# A nanobody against ribosomal protein bS6m

An isoleucine on one strand of the target sits at the middle of this binding site, with several side chains of the nanobody's CDR3 loop gathered around it and a helix running alongside. The target is the small ribosomal subunit protein bS6m from Saccharomycetales.

Target sequence: MLYELVAIARVTNPSVVTTEAKAVASTIGKLIIQNRGVVRQIKSIRVGNLPKVMTKDQEQHFQGCKFMMLFDSSTGVQSEILRTLKADPRVIRSMITKVTDKRLAAESSLDKSSK

Starting nanobody: QVQLQESGGGLVQPGGSLRLSCAASGFTFSDYDISWVRQAPGEGREWVSYIYHEDGTIYYADSVKGRFTIARDNVKNTLYLLMDSLKSDDTAVYYCARISWSAEDFQSDGPLVVWGQGTQVTVSS

Computed backbone of the complex, before any changes:
Amino acid sequence: MLYELVAIARVTNPSVVTTEAKAVASTIGKLIIQNRGVVRQIKSIRVGNLPKVMTKDQEQHFQGCKFMMLFDSSTGVQSEILRTLKADPRVIRSMITKVTDKRLAAESSLDKSSK
Amino acid sequence: QVQLQESGGGLVQPGGSLRLSCAASGFTFSDYDISWVRQAPGEGREWVSYIYHEDGTIYYADSVKGRFTIARDNVKNTLYLLMDSLKSDDTAVYYCARISWSAEDFQSDGPLVVWGQGTQVTVSS
């Protein structure tokens, strides 16, 4: 299955606004690769002030780093990734959607193979 | 500019061997995670090997263990995939990919994942 992750990572040091986003992306990338997935794309979408104050775990956030990852995985691995993101204190917001655009999507070998 | 170019694909009989090359320009392999990924017609992408840059760990997919070997030539800035005992199931387009986990690249507009154009491998009697 091809999935798209969009997440907003917190910024705790304004001098290095992408450090925590990169750490989150690396953690997720390792999970994908260790579970036989493929990381197709990683993109930083926006870094800076959030359009409104966001609260996570009773903490207010005024800045964030929004990024995306495009990846192949099983449905079970995708669910574990989302659970990991929701539990990660560095992640303000996260969402994973299945990619159904025929030009972007190809059948994942993981969904075809239970070998 | 960052580029990857695969070569060395072709038509081979089952049991045969091939060596794929991935020539890099605009960067050096040592700072990045590198993988060989294949895509069969009508299939999703699957990696066949992966190199973690932080510790140098090399991983092979179970389907290719014992048959495929990665080799790196840092002087030529070229990665090789040595493929032995080829099977019809190995027929695919083979790509090399570079993945950056650096904060600097995350801040830039440059690509974090770079793909080559691919090289076709066909295993047929």

None of these nanobodies has been made or assayed, so every structure and every effect on binding is a prediction. Residues are numbered sequentially along each chain, without an antibody numbering scheme, which makes that isoleucine the target's I42. Each round mutates the baseline, meaning the best design so far, and compares the variant with it.

## The helix face and the neighboring strand

Problem 1: The binder's W101, in CDR3, lies against A25, S26 and G29 of the target's helix and I42 of its strand. What does W101F do?

Solution: It is predicted to impair binding severely, and the variant has no reliable pose. The small helix residues probably leave a hollow that tryptophan's two rings fill better than phenylalanine's one.

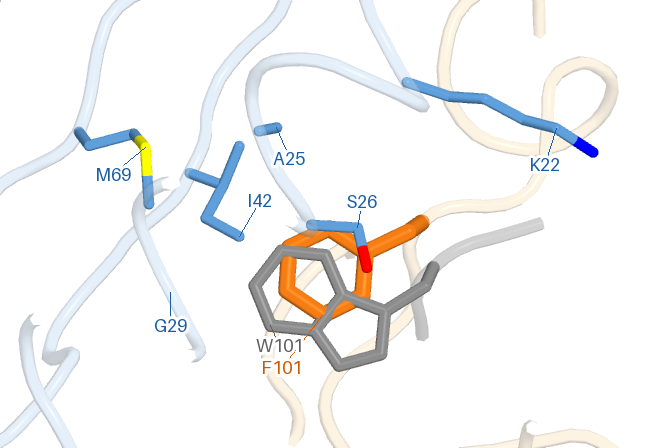
W101F, with the old side chain in gray, the new one in orange, and target residues including A25, S26, G29 and I42 in blue. Dashes in these pictures mark polar contacts in a single prediction; a bond that most other predictions lack is treated as absent in the text.

Problem 2: I99, also in CDR3, only grazes the target's I42. How does the larger side chain of I99W fare?

Solution: The variant ranks far lower than the baseline. Its placement is too uncertain to show new contacts, but there may be no room for an indole at the base of the loop.

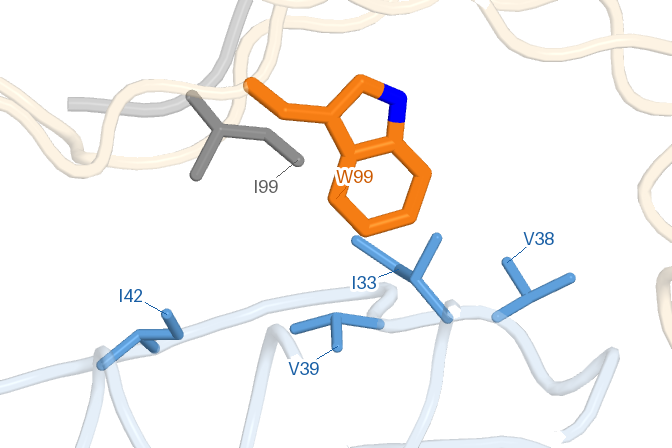
I99W with target residues I33, V38, V39 and I42.

Problem 3: W101E puts an acidic side chain where the tryptophan meets the target's A25, S26, G29 and I42. What follows?

Solution: Predicted affinity is much lower, and no dependable pose emerges. Glutamate likely gives up the broad ring surface while bringing a charge into a largely nonpolar patch.

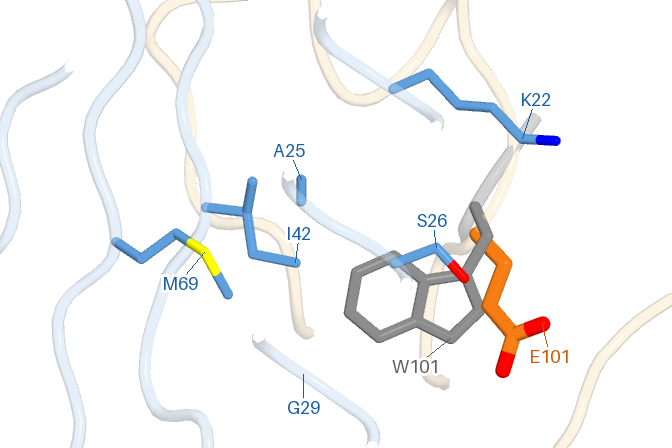
W101E laid onto the earlier design's pose, near target residues A25, S26, G29 and I42.

Problem 4: W101Y offers that same helix and strand patch an aromatic ring with a hydroxyl. How does it compare?

Solution: It is computed to be strongly unfavorable, with no clear binding mode. Tyrosine can donate a hydrogen bond as tryptophan can, so the missing feature may be the indole's size and shape.

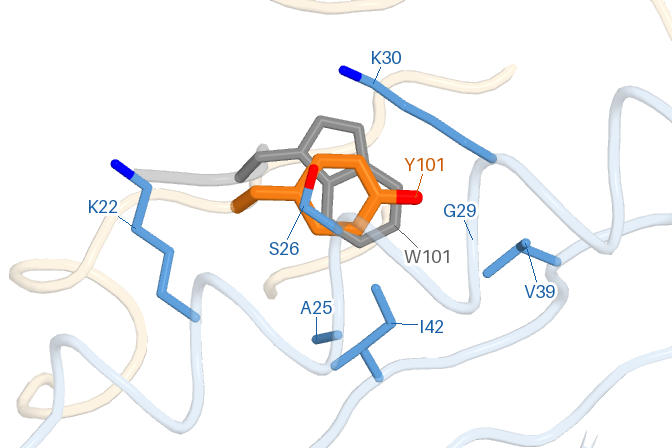
W101Y with target residues including A25, S26, G29, K30 and I42.

Problem 5: In CDR2, Y50 rests on I33 of the target's helix. What is the effect of Y50I?

Solution: The mutation is predicted to be highly deleterious, and the complex cannot be modelled with confidence. A shorter, branched side chain may fail to reach I33 as the flat ring does.

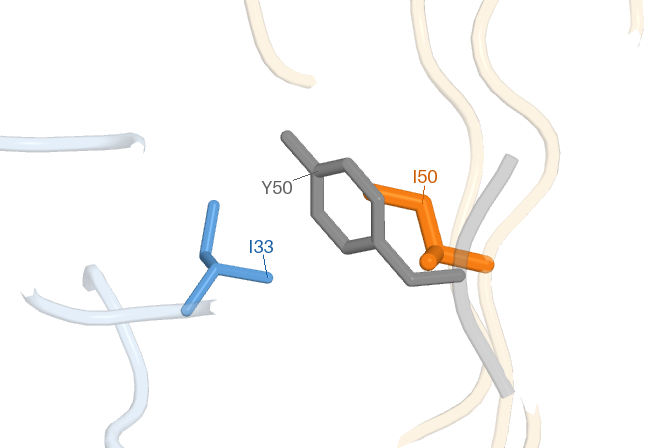
Y50I laid onto the earlier design's pose, beside the target's I33.

Problem 6: I99V trims one carbon from the CDR3 residue that lightly touches the target's I42. What happens?

Solution: The design ranks far lower and has no trustworthy pose. That faint contact does not explain so large a drop. Since both a larger and a smaller residue do poorly, isoleucine may provide a close fit that supports CDR3.

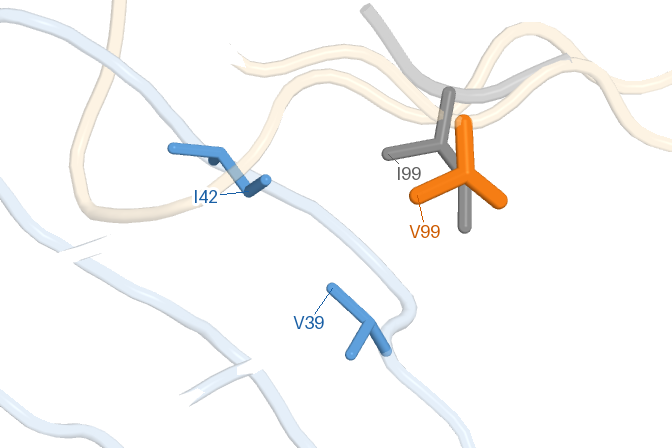
I99V laid onto the earlier design's pose, with target residues V39 and I42.

Problem 7: Y52, in CDR2, brushes K30, I33 and Q34 on the target's helix. How does Y52L fare?

Solution: Predicted affinity is far lower, and the variant's position on the target is unresolved. The ring may help brace the neighboring binder loops, although its light contacts offer little evidence for a cause.

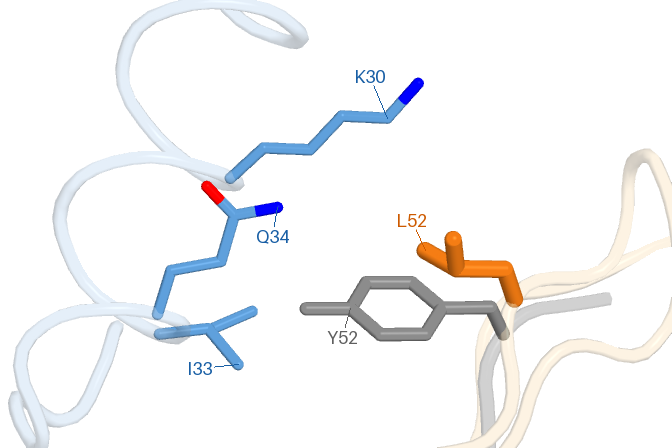
Y52L with target residues K30, I33 and Q34.

## CDR3 from the helix end to the strand edge

Problem 8: The binder's Q107 leans on T18, near the start of the target's helix. What does Q107V do?

Solution: It is predicted to impair binding, though less than the preceding mutations. No firm pose is available, but valine may be too short to meet T18 as glutamine does.

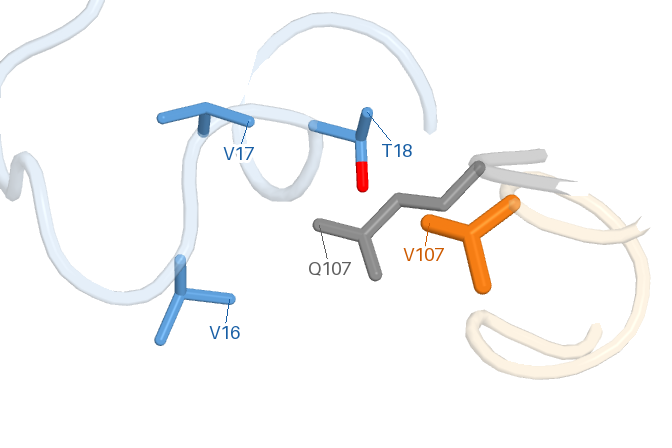
Q107V with target residues V16, V17 and T18.

Problem 9: L112 of CDR3 sits against the target's I42. What comes of L112I, which keeps the size and moves the branch point?

Solution: It is computed to be very unfavorable, leaving no convincing pose. Branching next to the backbone could alter the fit against I42 or the path of the loop, even with hydrophobicity preserved.

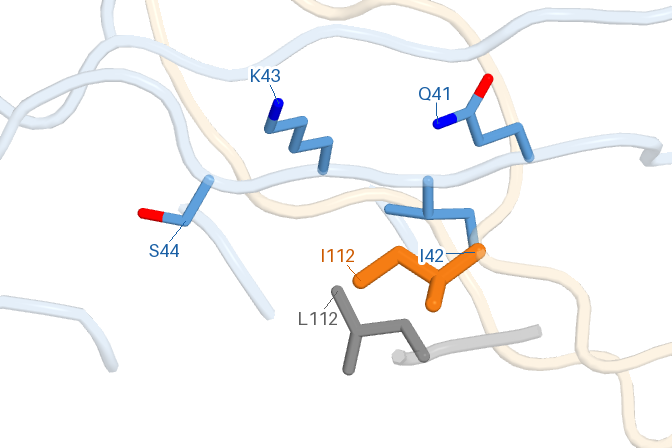
L112I laid onto the earlier design's pose, with target residues Q41, I42, K43 and S44.

Problem 10: P111 of CDR3 has no consistent contact with the target. What is the effect of P111N?

Solution: It is predicted to improve binding and joins the baseline. N111 only skims the target's K115, which hardly accounts for the gain. Replacing proline frees the backbone and restores its amide hydrogen, which may help CDR3 settle along the target's strand.

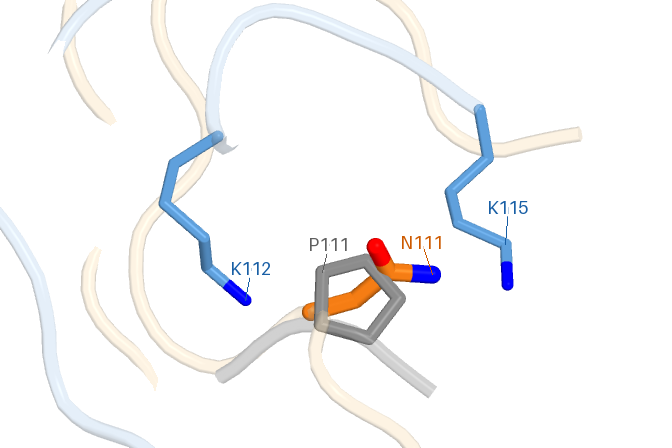
P111N with target residues K112 and K115.

Problem 11: In this baseline, the binder's A103 makes glancing contact with the target's T18 and K22. How does A103E compare?

Solution: The variant ranks higher, so A103E is carried forward with P111N. E103 lies against the target's T19 and forms hydrogen bonds with the T18 and T19 side chains and the T19 backbone. A carboxylate probably suits the start of this helix, where hydroxyls and a backbone amide can serve as donors.

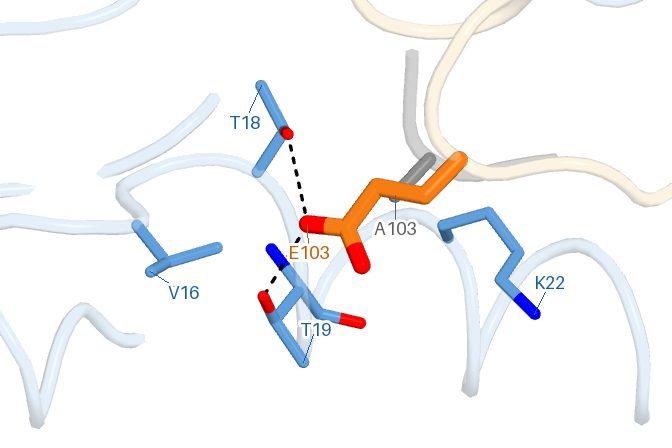
A103E with target residues V16, T18, T19 and K22.

Problem 12: The binder's W101 now covers the target's S26, G29 and I42 and has a backbone hydrogen bond with K22. What does W101Y do in this setting?

Solution: It is again predicted to be strongly deleterious. Y101 touches A25, S26 and I42, but the G29 contact and the K22 bond are gone. The binder's E103 gains contact with K22, while its R45 loses the target's R40 and D72 and its W47 loses a hydrogen bond to the I33 backbone. The smaller ring seems to change how the whole nanobody sits.

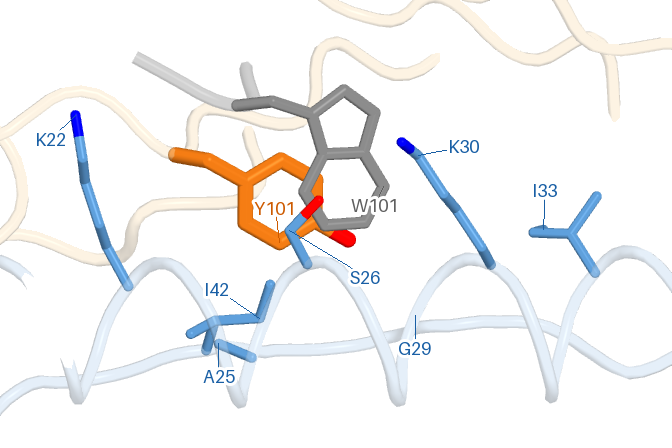
W101Y with target residues including K22, A25, S26, G29 and I42.

Problem 13: W101S places a small polar residue where the indole spans the target's S26, G29 and I42. What results?

Solution: Predicted affinity is much lower, with no settled pose. Serine presumably leaves most of the space between helix and strand empty.

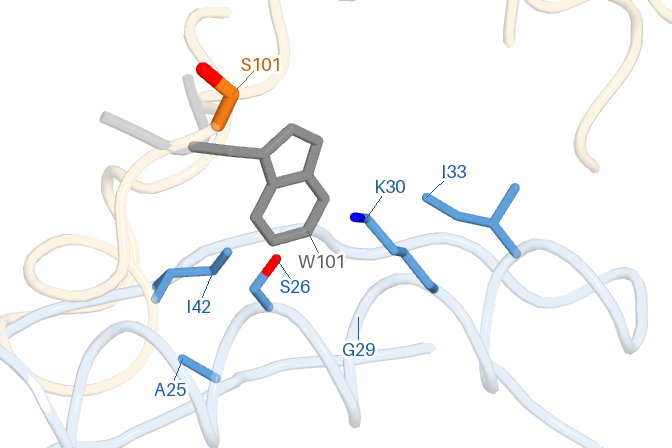
W101S laid onto the earlier design's pose, near target residues A25, S26, G29 and I42.

Problem 14: W101L presents an aliphatic side chain to those same target residues. How does it fare?

Solution: It ranks far below the baseline and cannot be placed reliably. Taken with the other substitutions here, this suggests that the site favors a broad fused ring, and that hydrophobicity alone is insufficient.

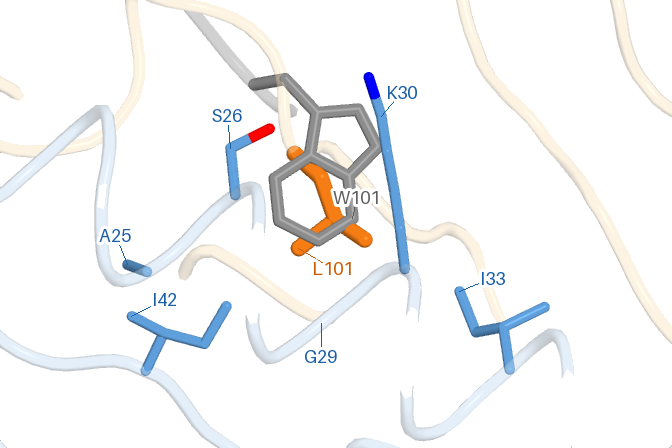
W101L with target residues including A25, S26, G29, I33 and I42.

Problem 15: D109 of CDR3 makes no lasting contact with the target. What happens with D109G?

Solution: It is computed to be favorable and enters the baseline alongside P111N and A103E. G109 just reaches the target's S44, and the binder's F106 gains a backbone hydrogen bond with S44, while E103 loses its bond to the target's T18. Glycine may permit a turn that brings the loop closer to the strand, though removing the charge could also contribute.

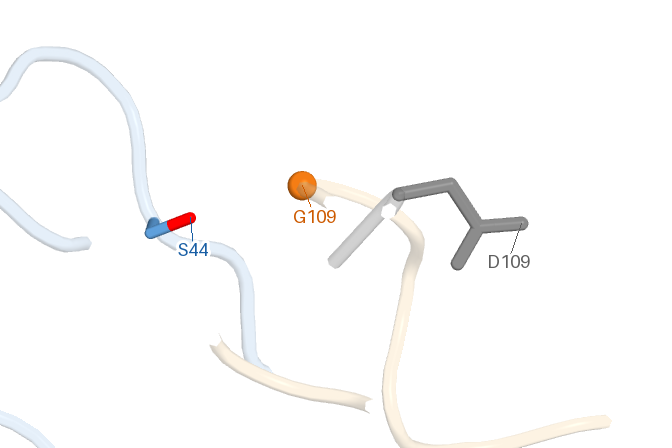
D109G beside the target's S44.

Problem 16: The binder's N111 by now lies against the target's Q41 and K43 and forms a hydrogen bond to the I42 backbone. What does N111V do?

Solution: It is predicted to impair binding, so asparagine stays. V111 only brushes Q41 and I42, and the bond between the binder's F106 and the target's S44 disappears, although E103 regains its bond to T18. Valine, like the original proline, has no polar side chain, which may be what helps hold the loop along the strand.

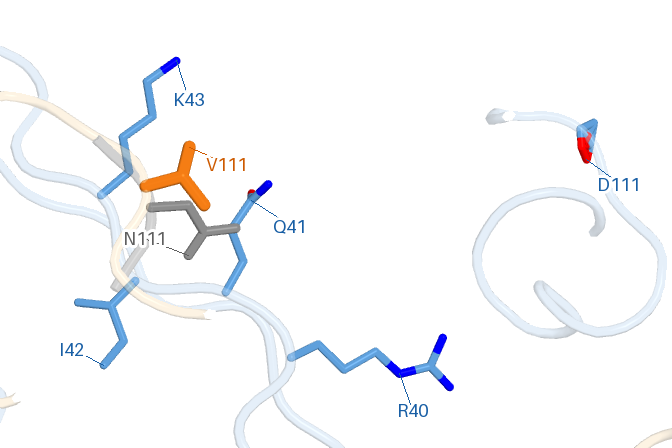
N111V with target residues including R40, Q41, I42 and K43.

## CDR1, CDR2 and the framework face

Problem 17: The binder's I34, in CDR1, has no regular contact with the target. What is the effect of I34M?

Solution: The design ranks far lower. M34 likewise stays clear of the target, yet the framework's R45 loses contact with the target's V38, and W47 loses its hydrogen bonds to the I33 and G37 backbones. The binder's E103 regains its bond to T18. Methionine may repack the nanobody's interior and shift its binding face indirectly.

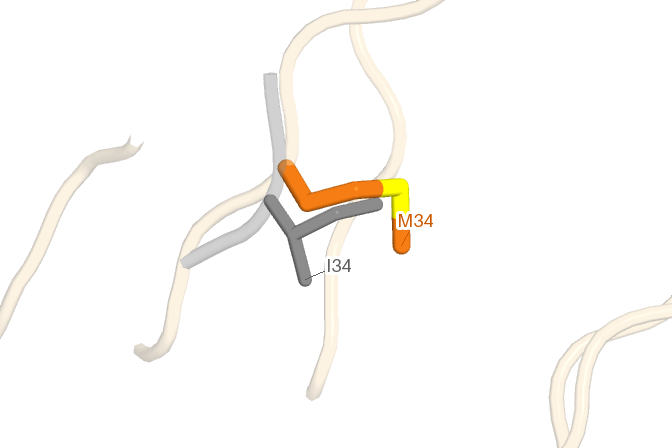
I34M, with no target residue close enough to be drawn.

Problem 18: Y50 of CDR2 still rests on the target's I33. How does Y50V compare?

Solution: It is predicted to be highly deleterious. V50 has no steady hold on the target, and the nearby binder residue W47 loses both its V38 contact and its bonds to the I33 and G37 backbones. The return of E103's bond to T18 does not compensate. As with isoleucine, a short branched side chain seems unable to replace a ring that reaches I33 and may also support W47.

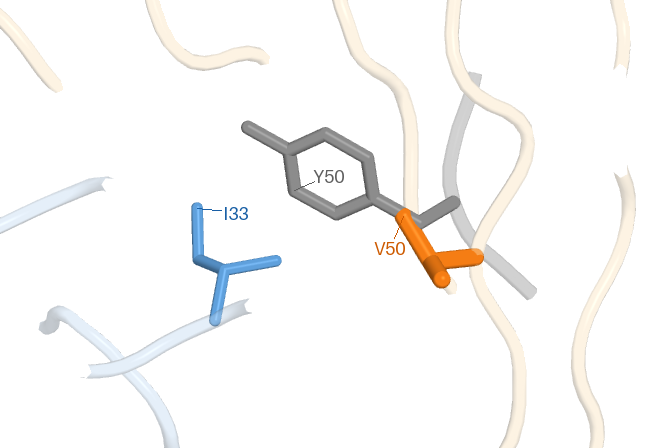
Y50V beside the target's I33.

## The whole interface

The best design is the baseline from round 15, A103E+D109G+P111N. It ranks far higher than the starting nanobody, and its interface is predicted with moderate confidence.

Final sequence: QVQLQESGGGLVQPGGSLRLSCAASGFTFSDYDISWVRQAPGEGREWVSYIYHEDGTIYYADSVKGRFTIARDNVKNTLYLLMDSLKSDDTAVYYCARISWSEEDFQSGGNLVVWGQGTQVTVSS

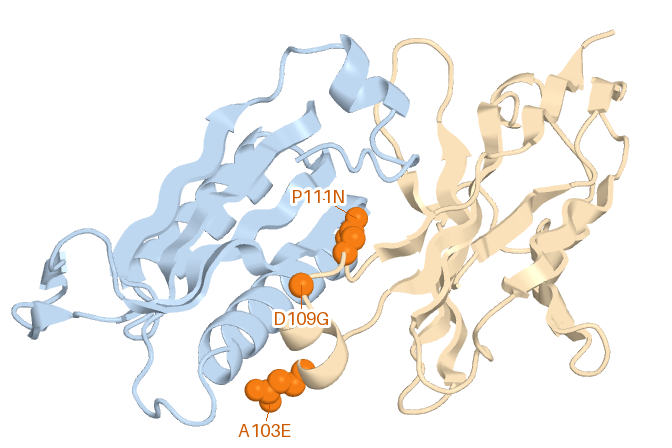
The final complex, with the target in pale blue, the binder in pale orange and the side chains that differ from the start as orange spheres.

The predictions favor a binder that surrounds the target's I42 with well-fitted hydrophobic side chains: W101, F106, L112 and V113. Tryptophan at 101 bridges helix and strand and far outranks every replacement tried, and leucine at 112 is strongly preferred to isoleucine. Beside this cluster, the framework's V37, R45, W47 and W115 cover the target's surface around V38 and R40, while the aromatic Y50 meets I33. The roles of F106, V113 and these framework residues rest on modelled contacts alone, since no round mutates them.

Around that core, the predictions favor side chains that can hydrogen bond to the target's backbone: glutamate at 103 for T19 and asparagine at 111 for I42. Glycine at 109 probably helps the loop lie along the strand.

They disfavor smaller or charged residues at 101, aliphatic replacements for the binder's Y50 and Y52, and valine at 107 or 111. They also argue for keeping isoleucine at binder positions 34 and 99, where even conservative mutations carry a large predicted cost despite little or no contact with the target.